# Designing a minibinder against a bacterial DUF5678 domain-containing protein

Target sequence: MSKKELFEKNLVLTTEFSRYVLEHPEVAEQIPKDAVVVILPEYDQEIAGENLKVAEARREKNQPMILVRVKRLAPPRKSRLIRPIVEMVPA

Starting minibinder: DEIDKLEFLFDINNELIKFLKKKDPKPKEIKEKLRKFFNQIAEVDPDSKFVAFELAEEFFDVLLFKKE

The two are predicted to dock like this:
Amino acid sequence: MSKKELFEKNLVLTTEFSRYVLEHPEVAEQIPKDAVVVILPEYDQEIAGENLKVAEARREKNQPMILVRVKRLAPPRKSRLIRPIVEMVPA
Amino acid sequence: DEIDKLEFLFDINNELIKFLKKKDPKPKEIKEKLRKFFNQIAEVDPDSKFVAFELAEEFFDVLLFKKE
């Protein structure tokens, strides 16, 4: 996995988790004020391992760490075309 | 350094989560924080700007539906 690929996949994960927190205020209550939040996709152990390594390097003494284990990611949204009409122009 | 970019991403995401922990943040404040977040992404990793733009559009659509 390239380093660019690692960053982009984590951009998706962090964005989706922030969106989930916005939609589920009860999750925000579970996160301590000063916590290090690390997202661990169970479906991609290379990403999970790198994310944990980065989180441990950032973690300060006595800082809580919140693990967000993601079993799977919902598929991307469908095409934004709504019932397009497809017509052939005969040769 | 790519590790430095990943650390920065986690830092600014933690800032966004901390903001979202506020009880009943106003939609205008959420929009401003999201714009700042995605602008910071585009600055630190310009190669990801189109991915960031797409994600920003999806996130702002959620805000339109949470306006109550």

All structures and binding outcomes described here are computed predictions, not measurements.

## Step 1: leucine in place of Ser48

With leucine in place of the binder's Ser48, predicted binding is much weaker. The serine sits in a loop against the target's Phe7, and the leucine variant cannot be placed reliably on the target. This spot probably has too little room for a larger, branched side chain. The starting design stays.

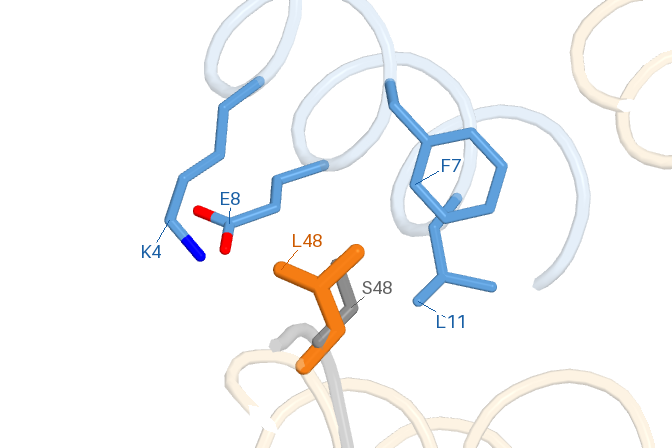
Leucine in place of Ser48, overlaid on the earlier pose near target Lys4, Phe7, Glu8 and Leu11, with the old side chain gray, the new one orange and target residues blue. The close-ups each come from a single predicted structure, whose polar contacts are dashed; some don't hold up in repeat predictions, and the text doesn't count them.

## Step 2: tryptophan in place of Ile41

Tryptophan in place of Ile41, in the binder's second helix, is expected to give a weaker binder. Isoleucine rests on the target's Phe7 and Leu11, whereas tryptophan keeps only Leu11 and the binder shifts. The broad ring seems to fit this hydrophobic patch poorly, so isoleucine remains.

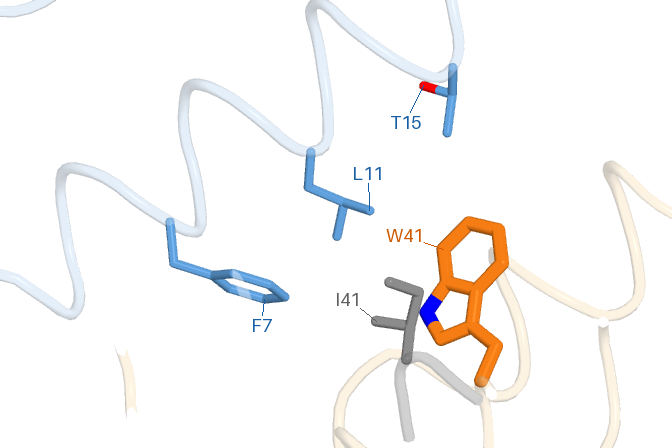
Tryptophan in place of Ile41, with target Phe7, Leu11 and Thr15.

## Step 3: glutamine in place of Leu6

Glutamine in place of Leu6, in the binder's first helix, leaves predicted binding essentially unchanged. The leucine lies against the target's Leu6 and Asn10. Glutamine keeps the first, reaches target Phe7 and hydrogen-bonds to Asn10. This partly polar surface apparently accepts either chemistry, and the replacement is not kept.

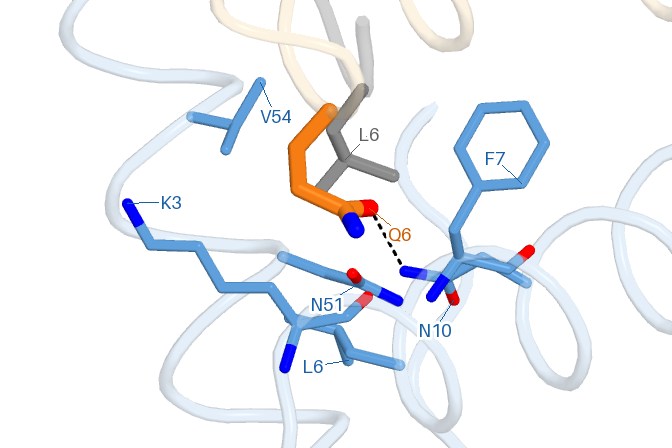
Glutamine in place of binder Leu6, with target Lys3, Leu6, Phe7 and Asn10 among the residues drawn.

## Step 4: alanine in place of Glu2, lysine in place of Glu57

With alanine in place of the binder's Glu2 and lysine in place of its Glu57, predicted binding is about the same. Alanine touches the target's Lys3, as the glutamate does. Lysine, in the third helix, gives up a salt bridge to target Arg80, which suggests that this bridge is dispensable. Neither replacement is carried forward.

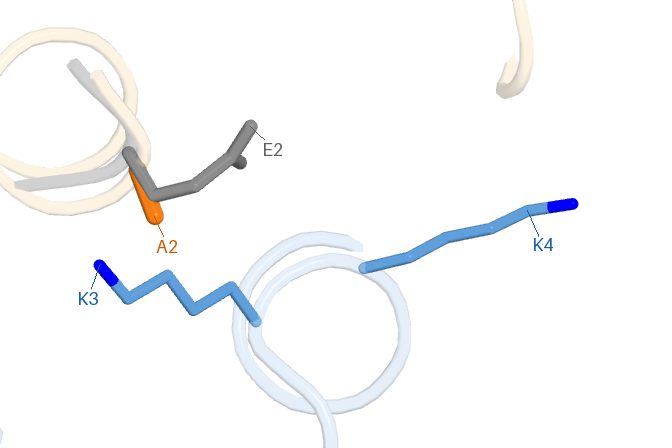
Alanine in place of Glu2, with target Lys3 and Lys4.

## Step 5: glutamine in place of Glu2, methionine in place of Leu20

A design with glutamine in place of Glu2 and methionine in place of Leu20 is expected to be a weaker binder. Glutamine still meets the target's Lys3. Methionine, in the first helix, keeps target Leu22 but trades Ser18 and Val21 for Pro25 and Ala28. Leucine's compact shape may suit this patch better, though either replacement could be responsible. Both are dropped.

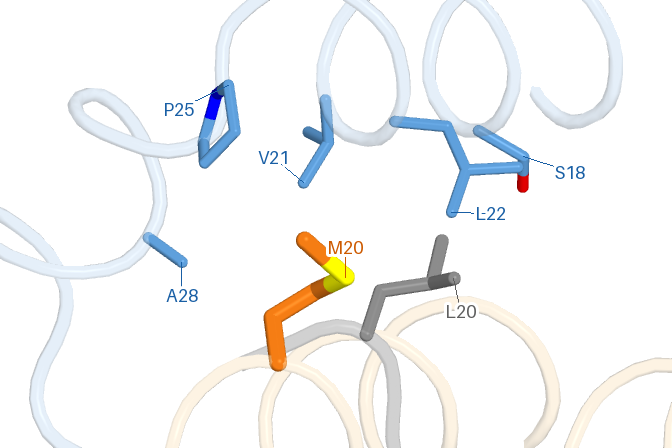
Methionine in place of Leu20, with target Ser18, Val21, Leu22, Pro25 and Ala28.

## Step 6: asparagine in place of Leu55

Predicted binding is much weaker with asparagine in place of the binder's Leu55. From the third helix, leucine covers the target's Leu11, Val12 and Thr15; with asparagine, no dependable arrangement of the complex emerges. A short polar amide is presumably a poor partner for this largely nonpolar surface. Leucine stays.

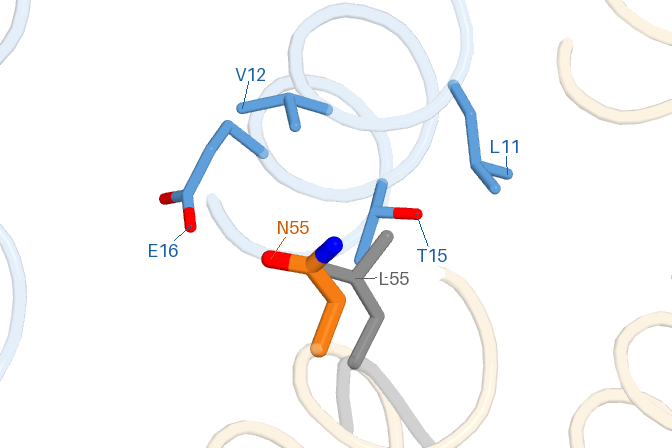
Asparagine in place of Leu55, with target Leu11, Val12, Thr15 and Glu16.

## Step 7: tyrosine in place of Phe10, methionine in place of Leu20

Tyrosine in place of Phe10 and methionine in place of Leu20, both in the binder's first helix, make predicted binding weaker. Tyrosine adds hydrogen bonds to the target's Asn10 and Asn51 but loses the phenylalanine's contact with Val54. Methionine again leaves target Val21. That recurring loss makes it a suspect, although it is never tested alone. The pair is discarded.

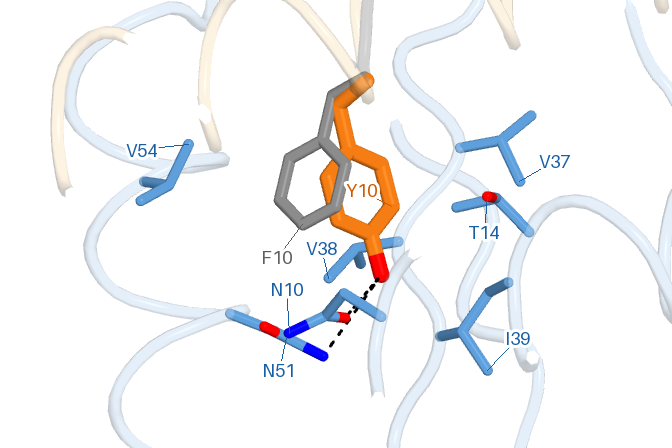
Tyrosine in place of Phe10, with target residues including Asn10, Thr14, Asn51 and Val54.

## Step 8: leucine in place of Glu58

With leucine in place of Glu58, in the third helix, the design is expected to be a much weaker binder. The glutamate residue has a backbone hydrogen bond with the target's Arg19 and lies against Arg77. Leucine loses both interactions, settling against target Thr15, Ser18 and Arg19, while contacts along the binder's first helix rearrange. An acid likely suits these arginines better, and it is retained.

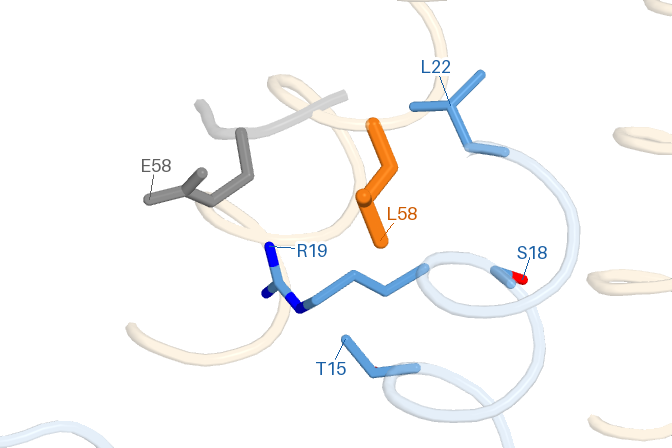
Leucine in place of Glu58, with the old binder overlaid on the new pose and target Thr15, Ser18, Arg19 and Leu22.

## Step 9: valine in place of Leu16, glutamate in place of Val62

Valine in place of the binder's Leu16, together with glutamate in place of its Val62, makes predicted binding stronger. In the first helix, Leu16 touches only the target's Ser18, while valine also meets Val21 and Leu22. In the third, Val62 merely leans on target Arg19, while glutamate forms salt bridges with Arg19 and Arg77. Hydrophobic fit and charge pairing may both contribute. This becomes the best design so far.

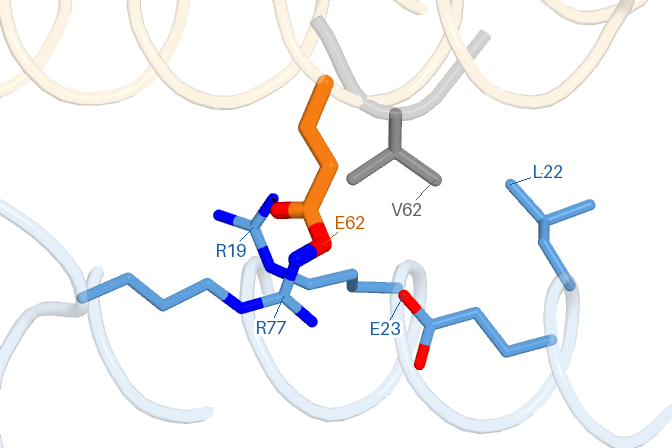
Glutamate in place of Val62, with target Arg19, Leu22, Glu23 and Arg77.

## Step 10: methionine in place of Phe10, asparagine in place of Leu55

Against that design, predicted binding is much weaker with methionine in place of Phe10 and asparagine in place of Leu55. The phenylalanine now rests on the target's Val36, Val54 and Ala55; methionine keeps only Ala55 and adds Arg58. Asparagine abandons target Leu11 and Val12 for Thr15. Given step 6, it could explain the loss by itself, leaving methionine's role uncertain. Neither is kept.

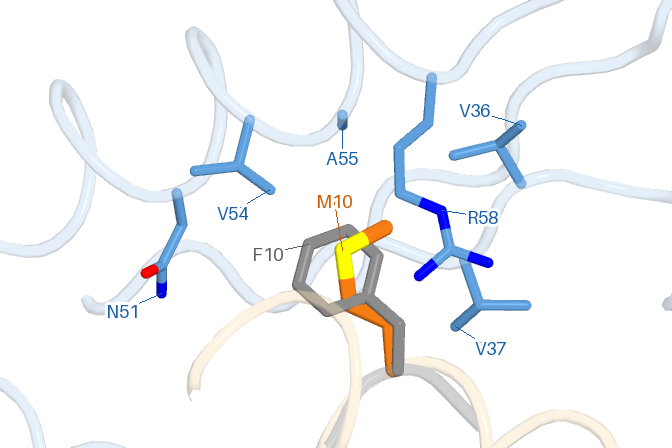
Methionine in place of Phe10, with target residues including Val36, Val54, Ala55 and Arg58.

## Step 11: alanine in place of Ile17, aspartate in place of Glu62

Alanine in place of Ile17 and aspartate in place of Glu62 are expected to make a much weaker binder. The first-helix isoleucine spans the target's Ala28 and Ile31, but alanine reaches only Ile31. Aspartate preserves the salt bridges to target Arg19 and Arg77, yet no longer nestles against Arg77. Either shortened side chain could be costly, and the best design so far stands.

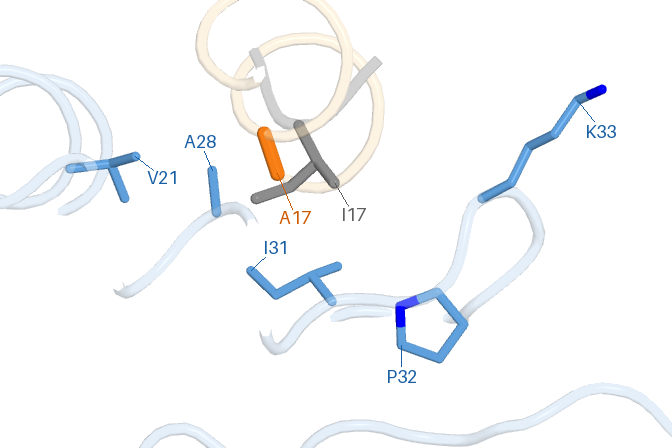
Alanine in place of Ile17, with target Val21, Ala28, Ile31, Pro32 and Lys33.

## Step 12: asparagine in place of Val51, glutamate in place of Phe59

With asparagine in place of Val51 and glutamate in place of Phe59, both in the binder's third helix, predicted binding is much weaker. Valine touches the target's Glu8, and phenylalanine spreads across Thr15, Ser18, Arg19 and Leu22. The variant has no trustworthy bound position. Exchanging that broad ring for a charge is the likelier cause, though the effects cannot be separated. Both replacements are set aside.

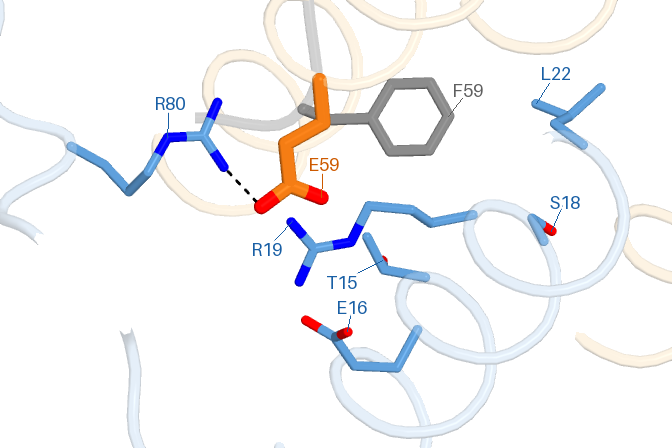
Glutamate in place of Phe59, with target residues including Thr15, Ser18, Arg19 and Leu22.

## Step 13: arginine in place of Glu2, valine in place of Glu62

The design with arginine in place of Glu2 and valine in place of Glu62 is expected to be a much weaker binder. Glu2 by now forms a salt bridge with the target's Lys3, whereas arginine, of like charge to the lysine, makes no lasting contact. Valine still touches target Arg19 but forfeits the bridges to it and Arg77. Lost charge pairing at either site may be responsible, and both glutamates stay.

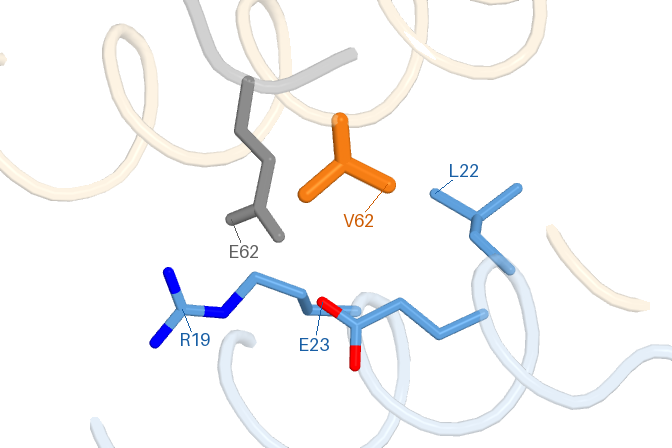
Valine in place of Glu62, with the old binder overlaid on the new pose and target Arg19, Leu22 and Glu23.

## Step 14: leucine in place of Lys5

Leucine in place of the binder's Lys5 makes predicted binding much weaker. The lysine lies against the target's Phe7 from the first helix, and the variant's placement is unreliable. Lysine's long, flexible chain or its charge may suit the ring, but that contact alone hardly explains so large a loss. Lysine is retained.

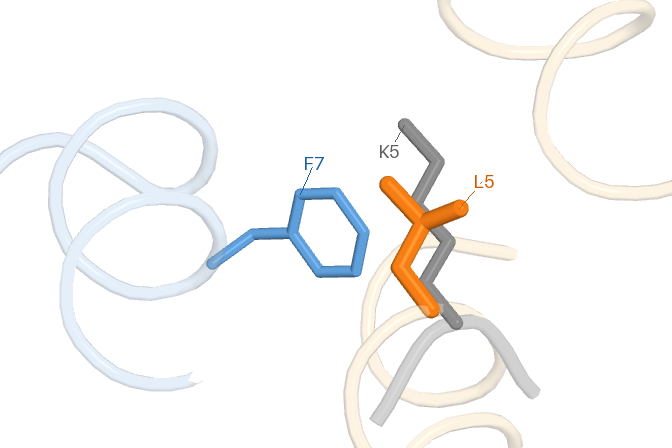
Leucine in place of Lys5, with target Phe7.

## Step 15: alanine in place of Val51, histidine in place of Glu54

Predicted binding is stronger with alanine in place of Val51 and histidine in place of Glu54, both in the binder's third helix. Alanine gives up valine's contact with the target's Glu8, and position 54 has no persistent partner before or after. Elsewhere, binder Phe10 moves from target Val36 and Ala55 toward Asn10 and Asn51. The contacts offer no clear explanation. Both replacements enter the best design so far.

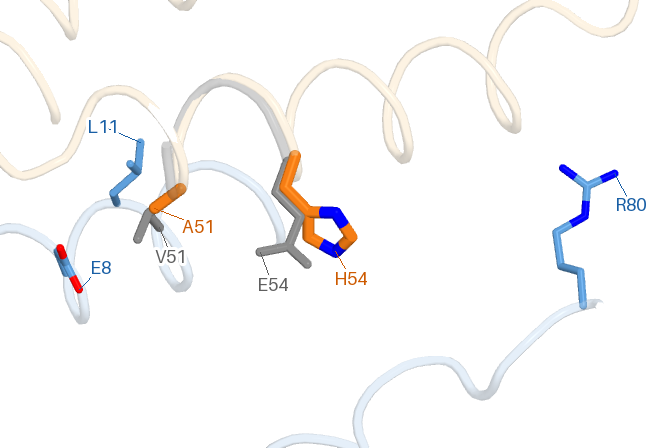
Alanine in place of Val51 and histidine in place of Glu54, with target Glu8, Leu11 and Arg80.

## Step 16: methionine in place of Glu2

With methionine in place of Glu2, the design is expected to be a stronger binder. The glutamate touches only the target's Lys3 in the preceding model, while methionine also reaches target Leu6. Its long nonpolar chain probably extends the hydrophobic contact. Binder Asn13 also gains a hydrogen bond to the backbone of target Thr14. The replacement is kept.

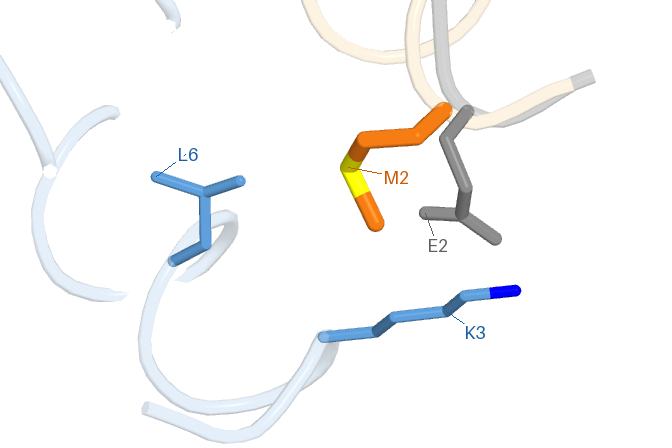
Methionine in place of Glu2, with target Lys3 and Leu6.

## What this target wants from a binder

The best design overall carries Met2, Val16, Ala51, His54 and Glu62. Its interface is modelled with confidence, and it is expected to be a much stronger binder than the starting design.

Final sequence: DMIDKLEFLFDINNEVIKFLKKKDPKPKEIKEKLRKFFNQIAEVDPDSKFAAFHLAEEFFDELLFKKE

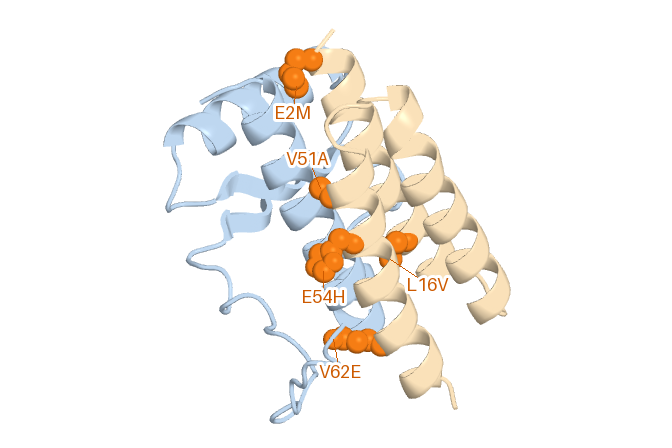
The final complex, with the target pale blue, the binder pale orange and side chains that differ from the start as orange spheres.

The predictions favor closely fitting nonpolar side chains along the target's helical face. Binder Ile41 covers target Phe7 and Leu11, Leu55 covers Leu11 and Val12, and Met2 reaches Leu6. Around target Phe7, they also favor lysine at binder position 5 and the small serine at 48. Evidence from paired replacements, which is less certain, supports phenylalanine at binder positions 10 and 59, valine at 16 and leucine at 20 against target Val21 and Leu22, and isoleucine at 17 against target Ile31.

Facing the target's Arg19 and Arg77, the predictions favor acids, with glutamate at binder positions 58 and 62. Binder positions 6 and 57 appear more tolerant.

They argue against extra bulk at binder positions 41 and 48, a short polar side chain at 55, and leucine at 5 or 58. More tentatively, they discourage shortening Ile17, charging position 59, or setting a positive charge opposite the target's Lys3.